# Reading an antibody interface with nucleoid-associated protein DD384_02910

The starting design is a 220-residue antibody Fv that sits across strands, loops and neighbouring helices of its target, nucleoid-associated protein DD384_02910 from the Terrabacteria group. Every structure here is a model, and every effect on binding is predicted from those models rather than measured.

Target sequence: MNQMQQMLQQAQKMQRQLQKAHAELDTKEFTVEKAGLVTVVLTGDKKVKSISIDKDALNPDDAEMVQDTIIAAINEAIDQITEANNKIDEEITGRSGGLF

Starting design: VH: DVQLQESGPSLVKPSQTLSLTCSVTGDSVTNGHWSWIRKFPGNRLEYMGYVSKSGIQYYNPSLKSRISITRDTSKNQYYLDLNSVTTEDTATYYCANEPMRYWGQGTLVTVSA VL: DIVLTQSPATLSVTPGNSVSLSCRASQSLGYDLHWYQQKSHESPRLLIKAAKFRLSGIPSRFSGSGSGTDFTLSINSVETEDFGMYFCQQTLNENQTFGGGTKLEIK

Co-folded model of the target and the binder:
Amino acid sequence: MNQMQQMLQQAQKMQRQLQKAHAELDTKEFTVEKAGLVTVVLTGDKKVKSISIDKDALNPDDAEMVQDTIIAAINEAIDQITEANNKIDEEITGRSGGLF
Amino acid sequence: DVQLQESGPSLVKPSQTLSLTCSVTGDSVTNGHWSWIRKFPGNRLEYMGYVSKSGIQYYNPSLKSRISITRDTSKNQYYLDLNSVTTEDTATYYCANEPMRYWGQGTLVTVSA
Amino acid sequence: DIVLTQSPATLSVTPGNSVSLSCRASQSLGYDLHWYQQKSHESPRLLIKAAKFRLSGIPSRFSGSGSGTDFTLSINSVETEDFGMYFCQQTLNENQTFGGGTKLEIK
């Protein structure tokens, strides 16, 4: 087996390791609670699984505040998911800043 | 109906590791964020960090190199480890859930030679 | 770190009178500000979350107001059980901080 073929095999192994690690992460839950009013749960594939709103904030006068809080909570969870994906890429490839 | 209780030594020598346990009843440590807070002499409160529902940790940057917060879901407990303590770490230590609706009673830890 | 400045440091009041406690933040918090009471030899007790939402079981004489950088905890007709320390806490980000506290004491 020549050096080019060995490099291709190592790249394919790395690709399989990345795919497995990201697939495992896709099912992991990321929970963010914001302001003591909103709890969001996302899965690692960045899908929203649930939103829970404190009953004391469920009135018309607080609607805009609740909406802003939900947005902030979801964006924070997405940031955590992104960081987790970047750490997987770094651990498997030895490179910072994600995969190219 | 959620109760938290701190346990551990009340006296720790400088340079040692301070280790505390929070025992939780009435809820699961896999349900929400579980934090450690300390109160220094003079009534100053410091947020130390948490372990999240999914087992992710956050640590106060001022403690980052010395602190570890872990949990044991089978015992429904979570833990504080603070390395290399000095007399400045003398404080009352509290465990609490997020958004800190429930607090333990607090345990005074004195760091003294 | 976000600095929370509580004033006054000590507030002396006769029971039956009303008081206001101030918490000012070094940057805008929106509504990510919470109020705690701590009596002697007790753990902190959450009174108000998200600047204005009183928790279940907290007497209606407690109310919170404000947003951004200026927050107020009001106690209408202070009762003898209300004396103790009051802290504000910000949770805008994970680097949470507390104010230095206001001691509410009998005049």

HC and LC mark the antibody's heavy and light chains. Numbering runs sequentially along each chain shown.

The light chain surrounds the target's A35, G36 and L37. LC D32, H34 and A50 touch target A35, while LC K49 hydrogen-bonds to the backbone of target G36 and forms a salt bridge with target D54. LC F53 covers a patch around target L37 and M65. From the heavy chain, HC I56 rests on target F30, and HC P99 on target E33 and G36.

## The CDR2 and CDR3 loops

Q: Step 1 makes HC I56->Y and LC F53->Y. Does this variant lose or gain predicted affinity relative to the start?

A: It gains predicted affinity and becomes the baseline, the design that further substitutions build on and are compared with. HC Y56 leaves target F30 to lie against target Q80 and hydrogen-bond to target E83, and HC Y50 picks up a hydrogen bond to target Q80. LC Y53 still covers target L37, D56, A57 and M65, and now hydrogen-bonds to target D62. A ring with a hydroxyl plausibly suits a greasy patch with an acidic rim, though either substitution could be responsible.

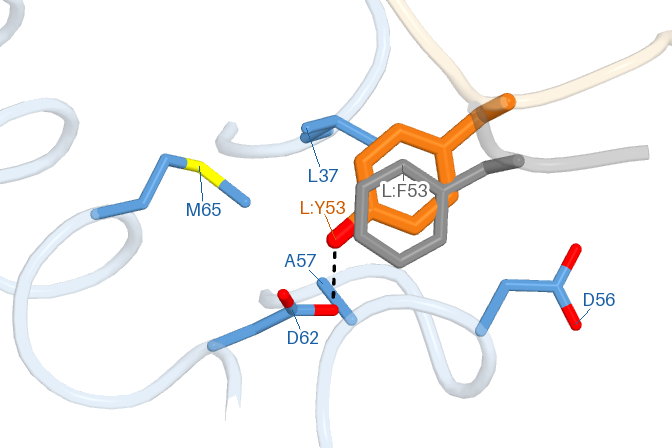
LC F53->Y beside target L37, D56, A57, D62 and M65, with the old side chain gray, the new one orange and target residues blue. The close-ups each come from a single predicted structure, whose polar contacts are dashed; the text goes by what most predictions agree on, which may be fewer bonds.

Q: Step 2 makes HC E98->Y and LC L92->F. Compared with the baseline, has predicted binding improved?

A: Yes, predicted binding has improved, and both substitutions carry forward. HC E98 only grazes target E33, whereas tyrosine settles against it, replacing an acid near an acid with a neutral ring. LC F92 keeps the backbone hydrogen bond to target K34, and LC D32 gains a salt bridge to that lysine. The two contributions cannot be separated.

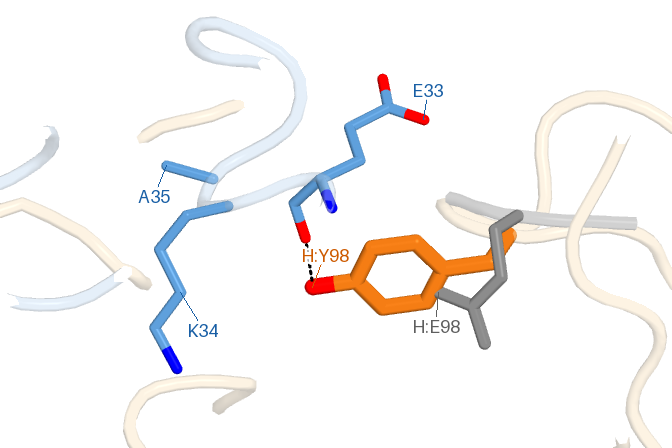
HC E98->Y with target E33, K34 and A35.

## The light chain around target K34 to L37

Q: Step 3 makes LC K49->D and LC A50->V. Should we consider this a gain-of-binding variant?

A: No, it is predicted to lose a great deal of binding, so the baseline stands. LC D49 touches target A35 but gives up the lysine's bonds to target G36 and D54, putting a negative charge where a positive one met an acid. LC V50 contacts target M65 instead of A35 and L37. Heavy-chain contacts shift too, suggesting that the whole Fv sits differently.

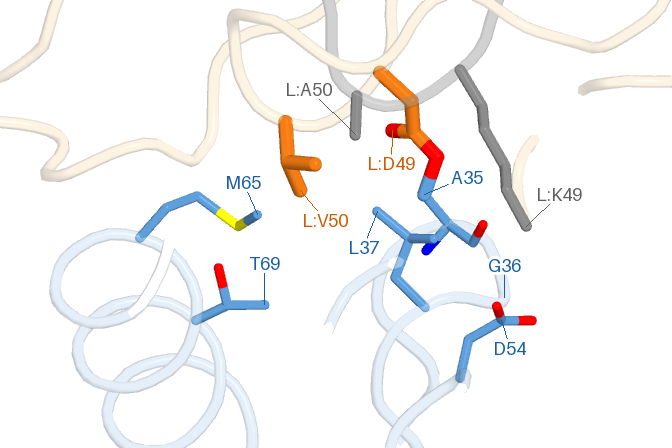
LC K49->D and LC A50->V with target A35, G36, L37, D54, M65 and T69.

Q: Step 4 pairs LC A50->V with LC T91->K. Would you say this raises binding?

A: It doesn't; it lowers predicted binding sharply and is dropped. In the baseline, LC A50 fits against target A35 and L37, and the LC T91 backbone hydrogen-bonds to target K34. The variant cannot be placed reliably, so its contacts are unknown. Valine may crowd a snug site, which would also fit step 3, and the new lysine may repel target K34.

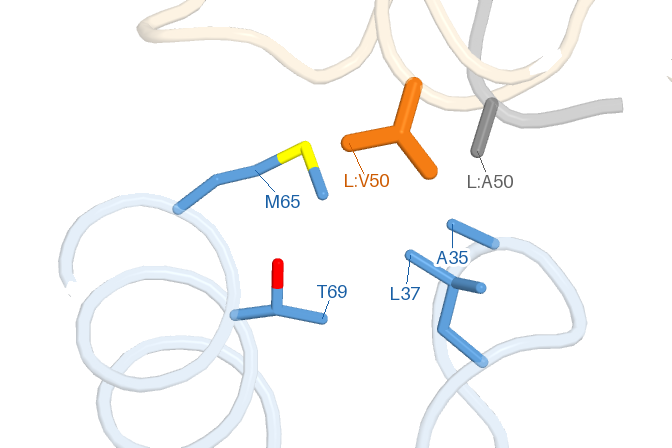
LC A50->V with target A35, L37, M65 and T69.

Q: Step 5 makes LC D32->V and LC E94->D. Does that weaken or strengthen binding?

A: It weakens predicted binding, and neither substitution stays. LC V32 touches target K34 and A35 but cannot form the aspartate's salt bridge to the lysine. LC D94, though shorter than glutamate, remains an acid near target E76. The pair seems to surrender an attraction without relieving a repulsion.

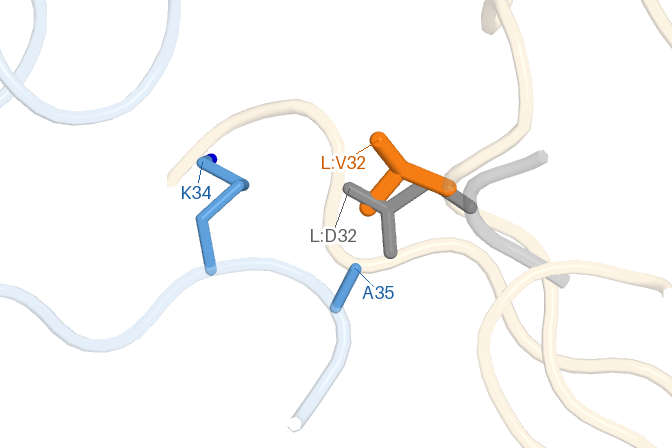
LC D32->V with target K34 and A35.

## The target's M65 patch and its strand from E29 to E33

Q: Step 6 combines HC Y50->I, HC Y98->F, HC P99->V and LC Y53->V. Is affinity lost or gained?

A: Much predicted affinity is lost, and the baseline holds. The substitutions remove the side chains that hydrogen-bond to target Q80 and D62 and alter those resting on target E33 and G36. LC V53 is probably too small to span the tyrosine's patch, but with four changes and no trustworthy model of the complex, the cause stays open.

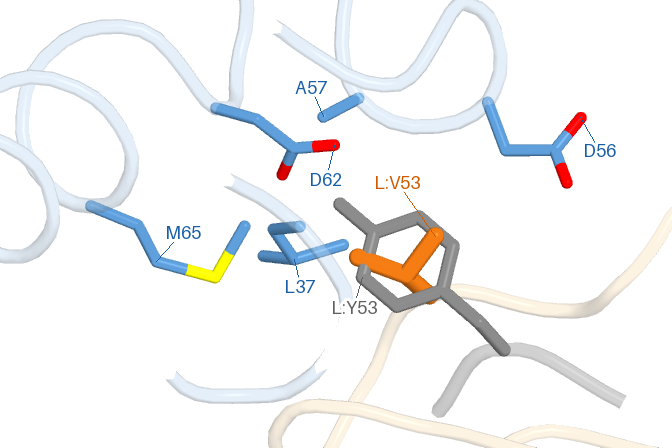
LC Y53->V with target L37, D56, A57, D62 and M65.

Q: Step 7 makes HC K53->D, HC Y56->I, LC F92->K and LC Q96->R. Can you tell whether binding improves on the baseline?

A: Predicted binding declines, and the set is discarded. HC D53 adds hydrogen bonds to target T31, but HC H33 loses its hold on that residue. HC I56 trades target Q80 and E83 for A84. LC K92 loses the backbone bond to target K34, and the LC D32 salt bridge goes too, perhaps because the two lysines repel. LC R96 only brushes target E76.

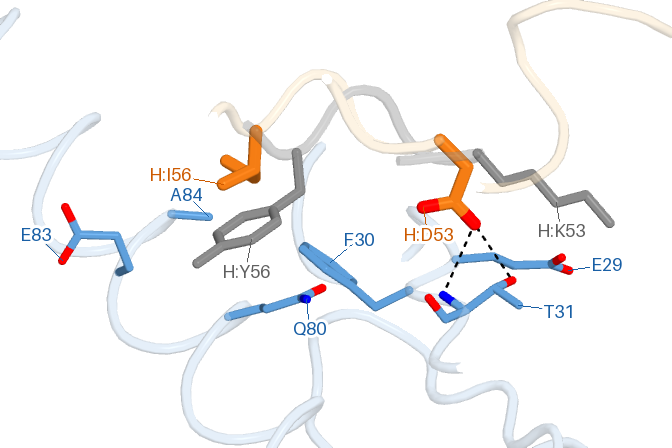
HC Y56->I and HC K53->D with target E29, F30, T31, Q80, E83 and A84.

Q: Step 8 makes HC K53->S and LC Y53->D. Does this count as a gain of binding?

A: No, the predicted loss is large, and the baseline stays. No dependable binding arrangement emerges. Serine shortens a side chain that leans on target T31, while LC D53 replaces the ring covering target L37 and M65 with a charge near target D56 and D62. Lost cover and repulsion are both plausible.

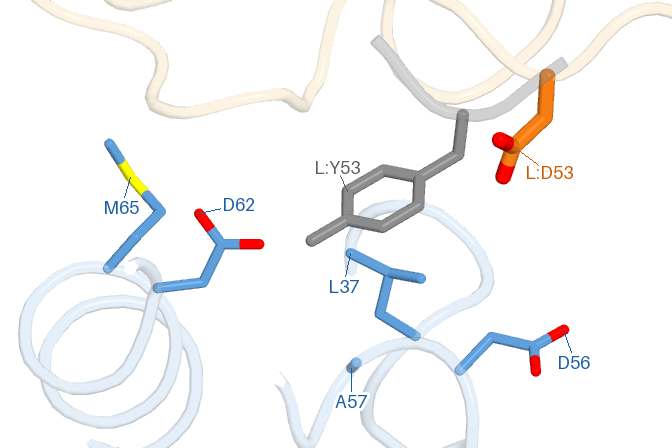
LC Y53->D with target L37, D56, A57, D62 and M65.

Q: Step 9 makes HC S54->Y and HC Y98->W. Does this raise binding?

A: It doesn't; computed binding falls, and both are set aside. HC Y54 lies against target E29 and hydrogen-bonds to it, where serine hardly reaches, and HC W98 adds a hydrogen bond to target E33. Yet HC K53 leaves target T31, HC P99 leaves target G36, and HC Y56 loses its bond to target E83. The larger rings may win their contacts by displacing their neighbours.

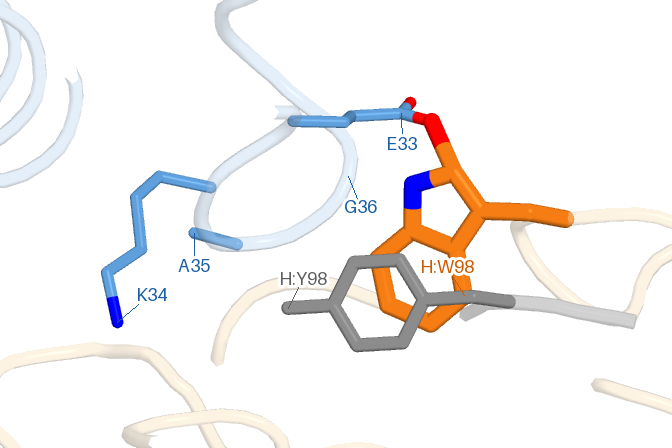
HC Y98->W with target E33, K34, A35 and G36.

## Between the target strand and the helix bearing Q80

Q: Step 10 makes HC H33->R, HC Y56->A, LC F92->S and LC E94->R. Do they weaken or strengthen binding?

A: They greatly weaken predicted binding, and none is kept. HC H33 sits against target T31 and bonds to its backbone, a fit the longer arginine may not manage. Alanine lacks the reach of HC Y56 toward target Q80 and E83. The variant's placement is too uncertain to show what any substitution does, including the light-chain pair near target K34 and E76.

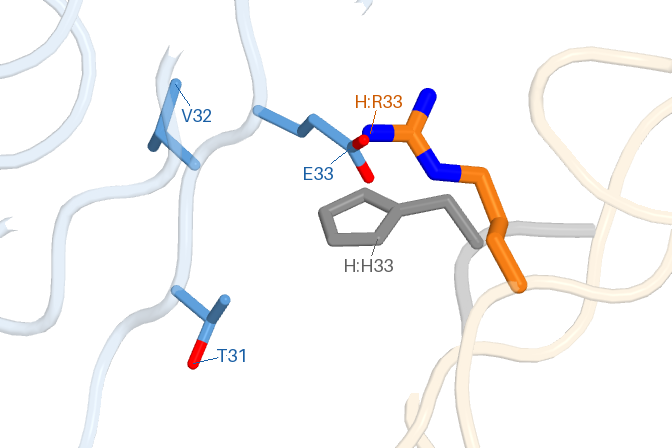
HC H33->R with target T31, V32 and E33.

Q: Step 11 makes HC Y56->L and HC P99->G. Relative to the baseline, does the variant lose or gain affinity?

A: It loses predicted affinity and goes no further. HC L56 turns to target F30, abandoning target Q80 and the hydrogen bond to target E83. HC G99 loses proline's contact with target G36 and finds no lasting replacement. Either loss could matter.

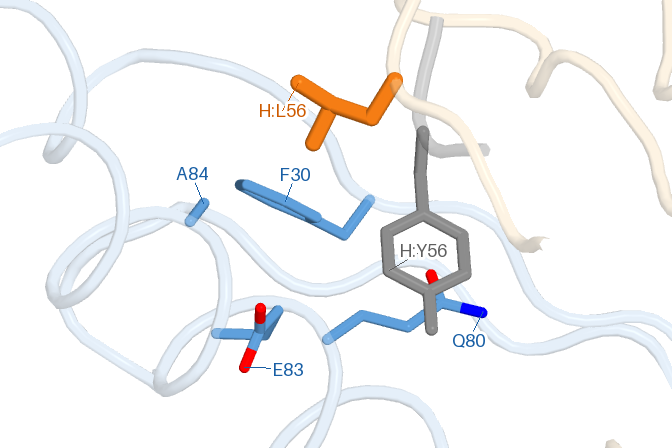
HC Y56->L with target F30, Q80, E83 and A84.

Q: Step 12 makes HC H33->Y and HC Y56->A. Has this version improved binding?

A: No, predicted binding has declined steeply, leaving the baseline unchanged. The model settles on no reliable complex. Tyrosine may be too bulky for histidine's place against target T31, but this step shares HC Y56->A with step 10, so trimming the side chain that meets target Q80 could explain both.

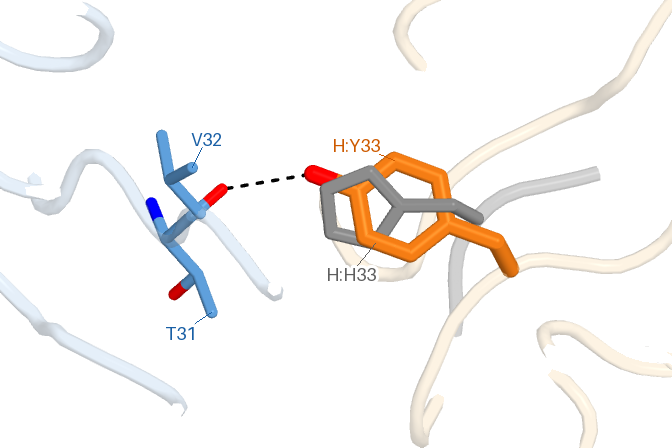
HC H33->Y with target T31 and V32.

## The CDR3 loops and their neighbours

Q: Step 13 makes HC Y56->S and LC T91->S. Is this a gain-of-binding variant?

A: No, it loses predicted binding and is not retained. HC S56 no longer holds target Q80 or E83. LC S91 merely skims target K34 and A35, without threonine's backbone hydrogen bond, and HC H33 comes away from target T31. Shortening these side chains appears to loosen contacts elsewhere too.

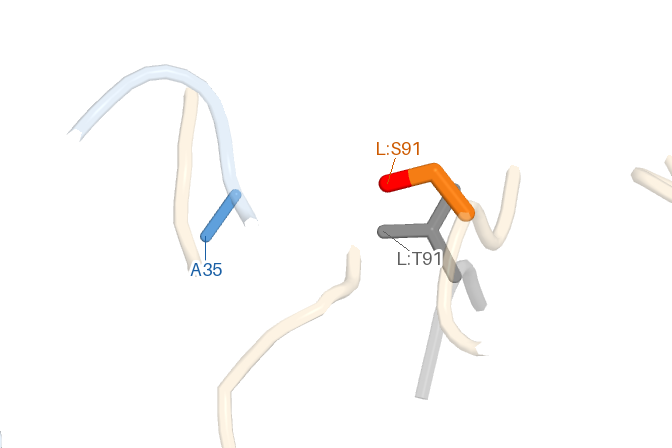
LC T91->S with target A35.

Q: Step 14 pairs HC Y56->S with HC P99->H. Would you expect it to raise binding?

A: It doesn't; predicted binding drops far below the baseline, which remains. Serine again removes the ring beside target Q80, and histidine may fit poorly where proline meets target G36. That is only an inference, since the new contacts cannot be modelled with confidence.

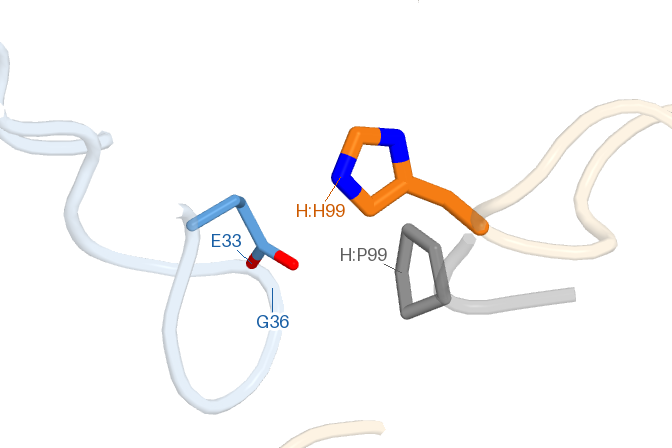
HC P99->H with target E33 and G36.

Q: Step 15 makes HC H33->L, HC P99->G and LC G30->S. Does this weaken or strengthen binding?

A: It strengthens predicted binding, and all three enter the baseline. HC L33 stays against target T31 without histidine's hydrogen bond. HC G99 leaves target G36 and just reaches target E33, while LC position 30 has no stable contact before or after. HC K53 also leaves target T31, and HC Y56 loses its bond to target E83. These contacts do not explain the gain. Notice that HC P99->G accompanies a loss in step 11, with a different partner.

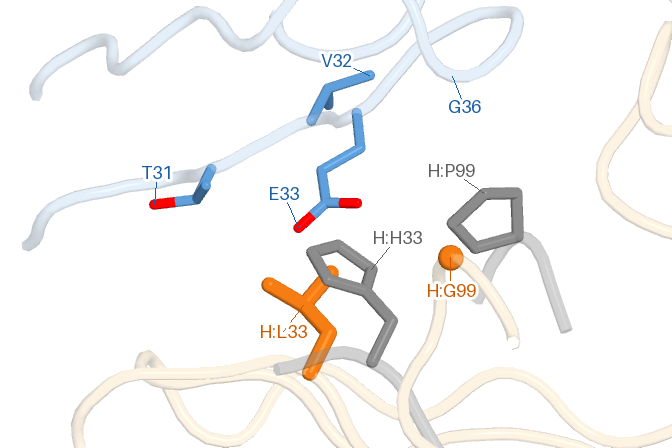
HC H33->L and HC P99->G with target T31, V32, E33 and G36.

Q: Step 16 makes HC V29->I, HC K53->G, HC Y56->I and LC E94->R. Does the variant lose or gain affinity against this baseline?

A: It gains predicted affinity, and all four are kept. LC R94 rests on target Q80 instead of hydrogen-bonding to it, and removes the negative charge near target E76. HC I56 moves from target Q80 to K28 and F30, HC G53 gives up a salt bridge to target E29, and HC S54 bonds to that residue's backbone. HC position 29 still makes no stable contact. Meanwhile, HC Y50 loses its bond to target Q80, and LC D32 and T91 lose theirs to target K34. Charge relief and new packing may outweigh these losses, but LC R94 and HC I56 also appear in the losses of steps 10 and 7, respectively.

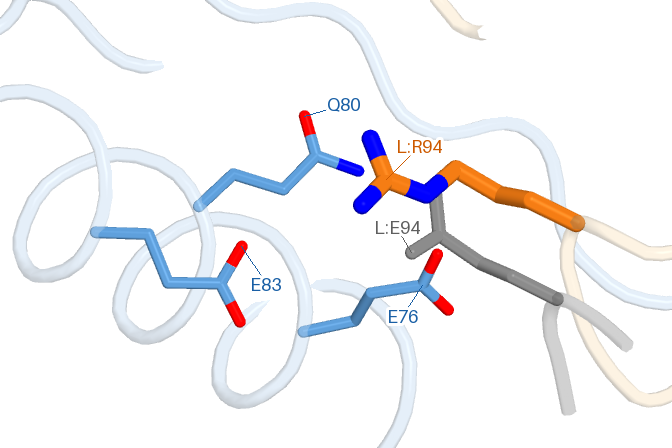
LC E94->R with target E76, Q80 and E83.

## The whole interface

The best design is the product of step 16, carrying the changes accumulated through steps 1, 2 and 15, with HC position 56 back at isoleucine. Its predicted binding is far better than the start's, and its interface is modelled with confidence.

Final design: VH: DVQLQESGPSLVKPSQTLSLTCSVTGDSITNGLWSWIRKFPGNRLEYMGYVSGSGIQYYNPSLKSRISITRDTSKNQYYLDLNSVTTEDTATYYCANYGMRYWGQGTLVTVSA VL: DIVLTQSPATLSVTPGNSVSLSCRASQSLSYDLHWYQQKSHESPRLLIKAAKYRLSGIPSRFSGSGSGTDFTLSINSVETEDFGMYFCQQTFNRNQTFGGGTKLEIK

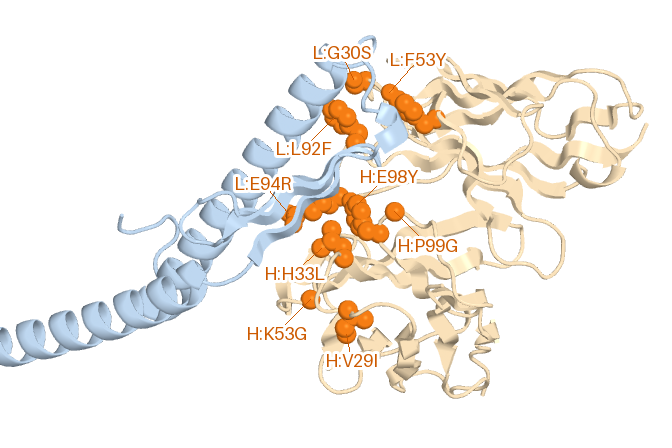
The final complex, with the target pale blue, the binder pale orange and side chains that differ from the start as orange spheres.

What does this target want? On the light chain, the predictions favor positive LC K49 beside target G36 and D54, small LC A50 against target A35 and L37, and aromatic LC Y53 over target L37 and M65, with a hydrogen bond to target D62. LC K52 also pairs with that acid, LC D32 and H34 flank target A35, and the LC F92 backbone holds target K34.

Along the target strand, they favor hydrophobic HC L33 on target T31 and HC I56 on target F30, small polar HC S54 at target E29, and HC Y98 and the HC G99 backbone at target E33.

They disfavor variants with acids at LC 49 or 53, valine at LC 32, 50 or 53, arginine or tyrosine at HC 33, alanine or serine at HC 56, and valine or histidine at HC 99. Since no substitution is tested alone, each preference is an inference from combinations.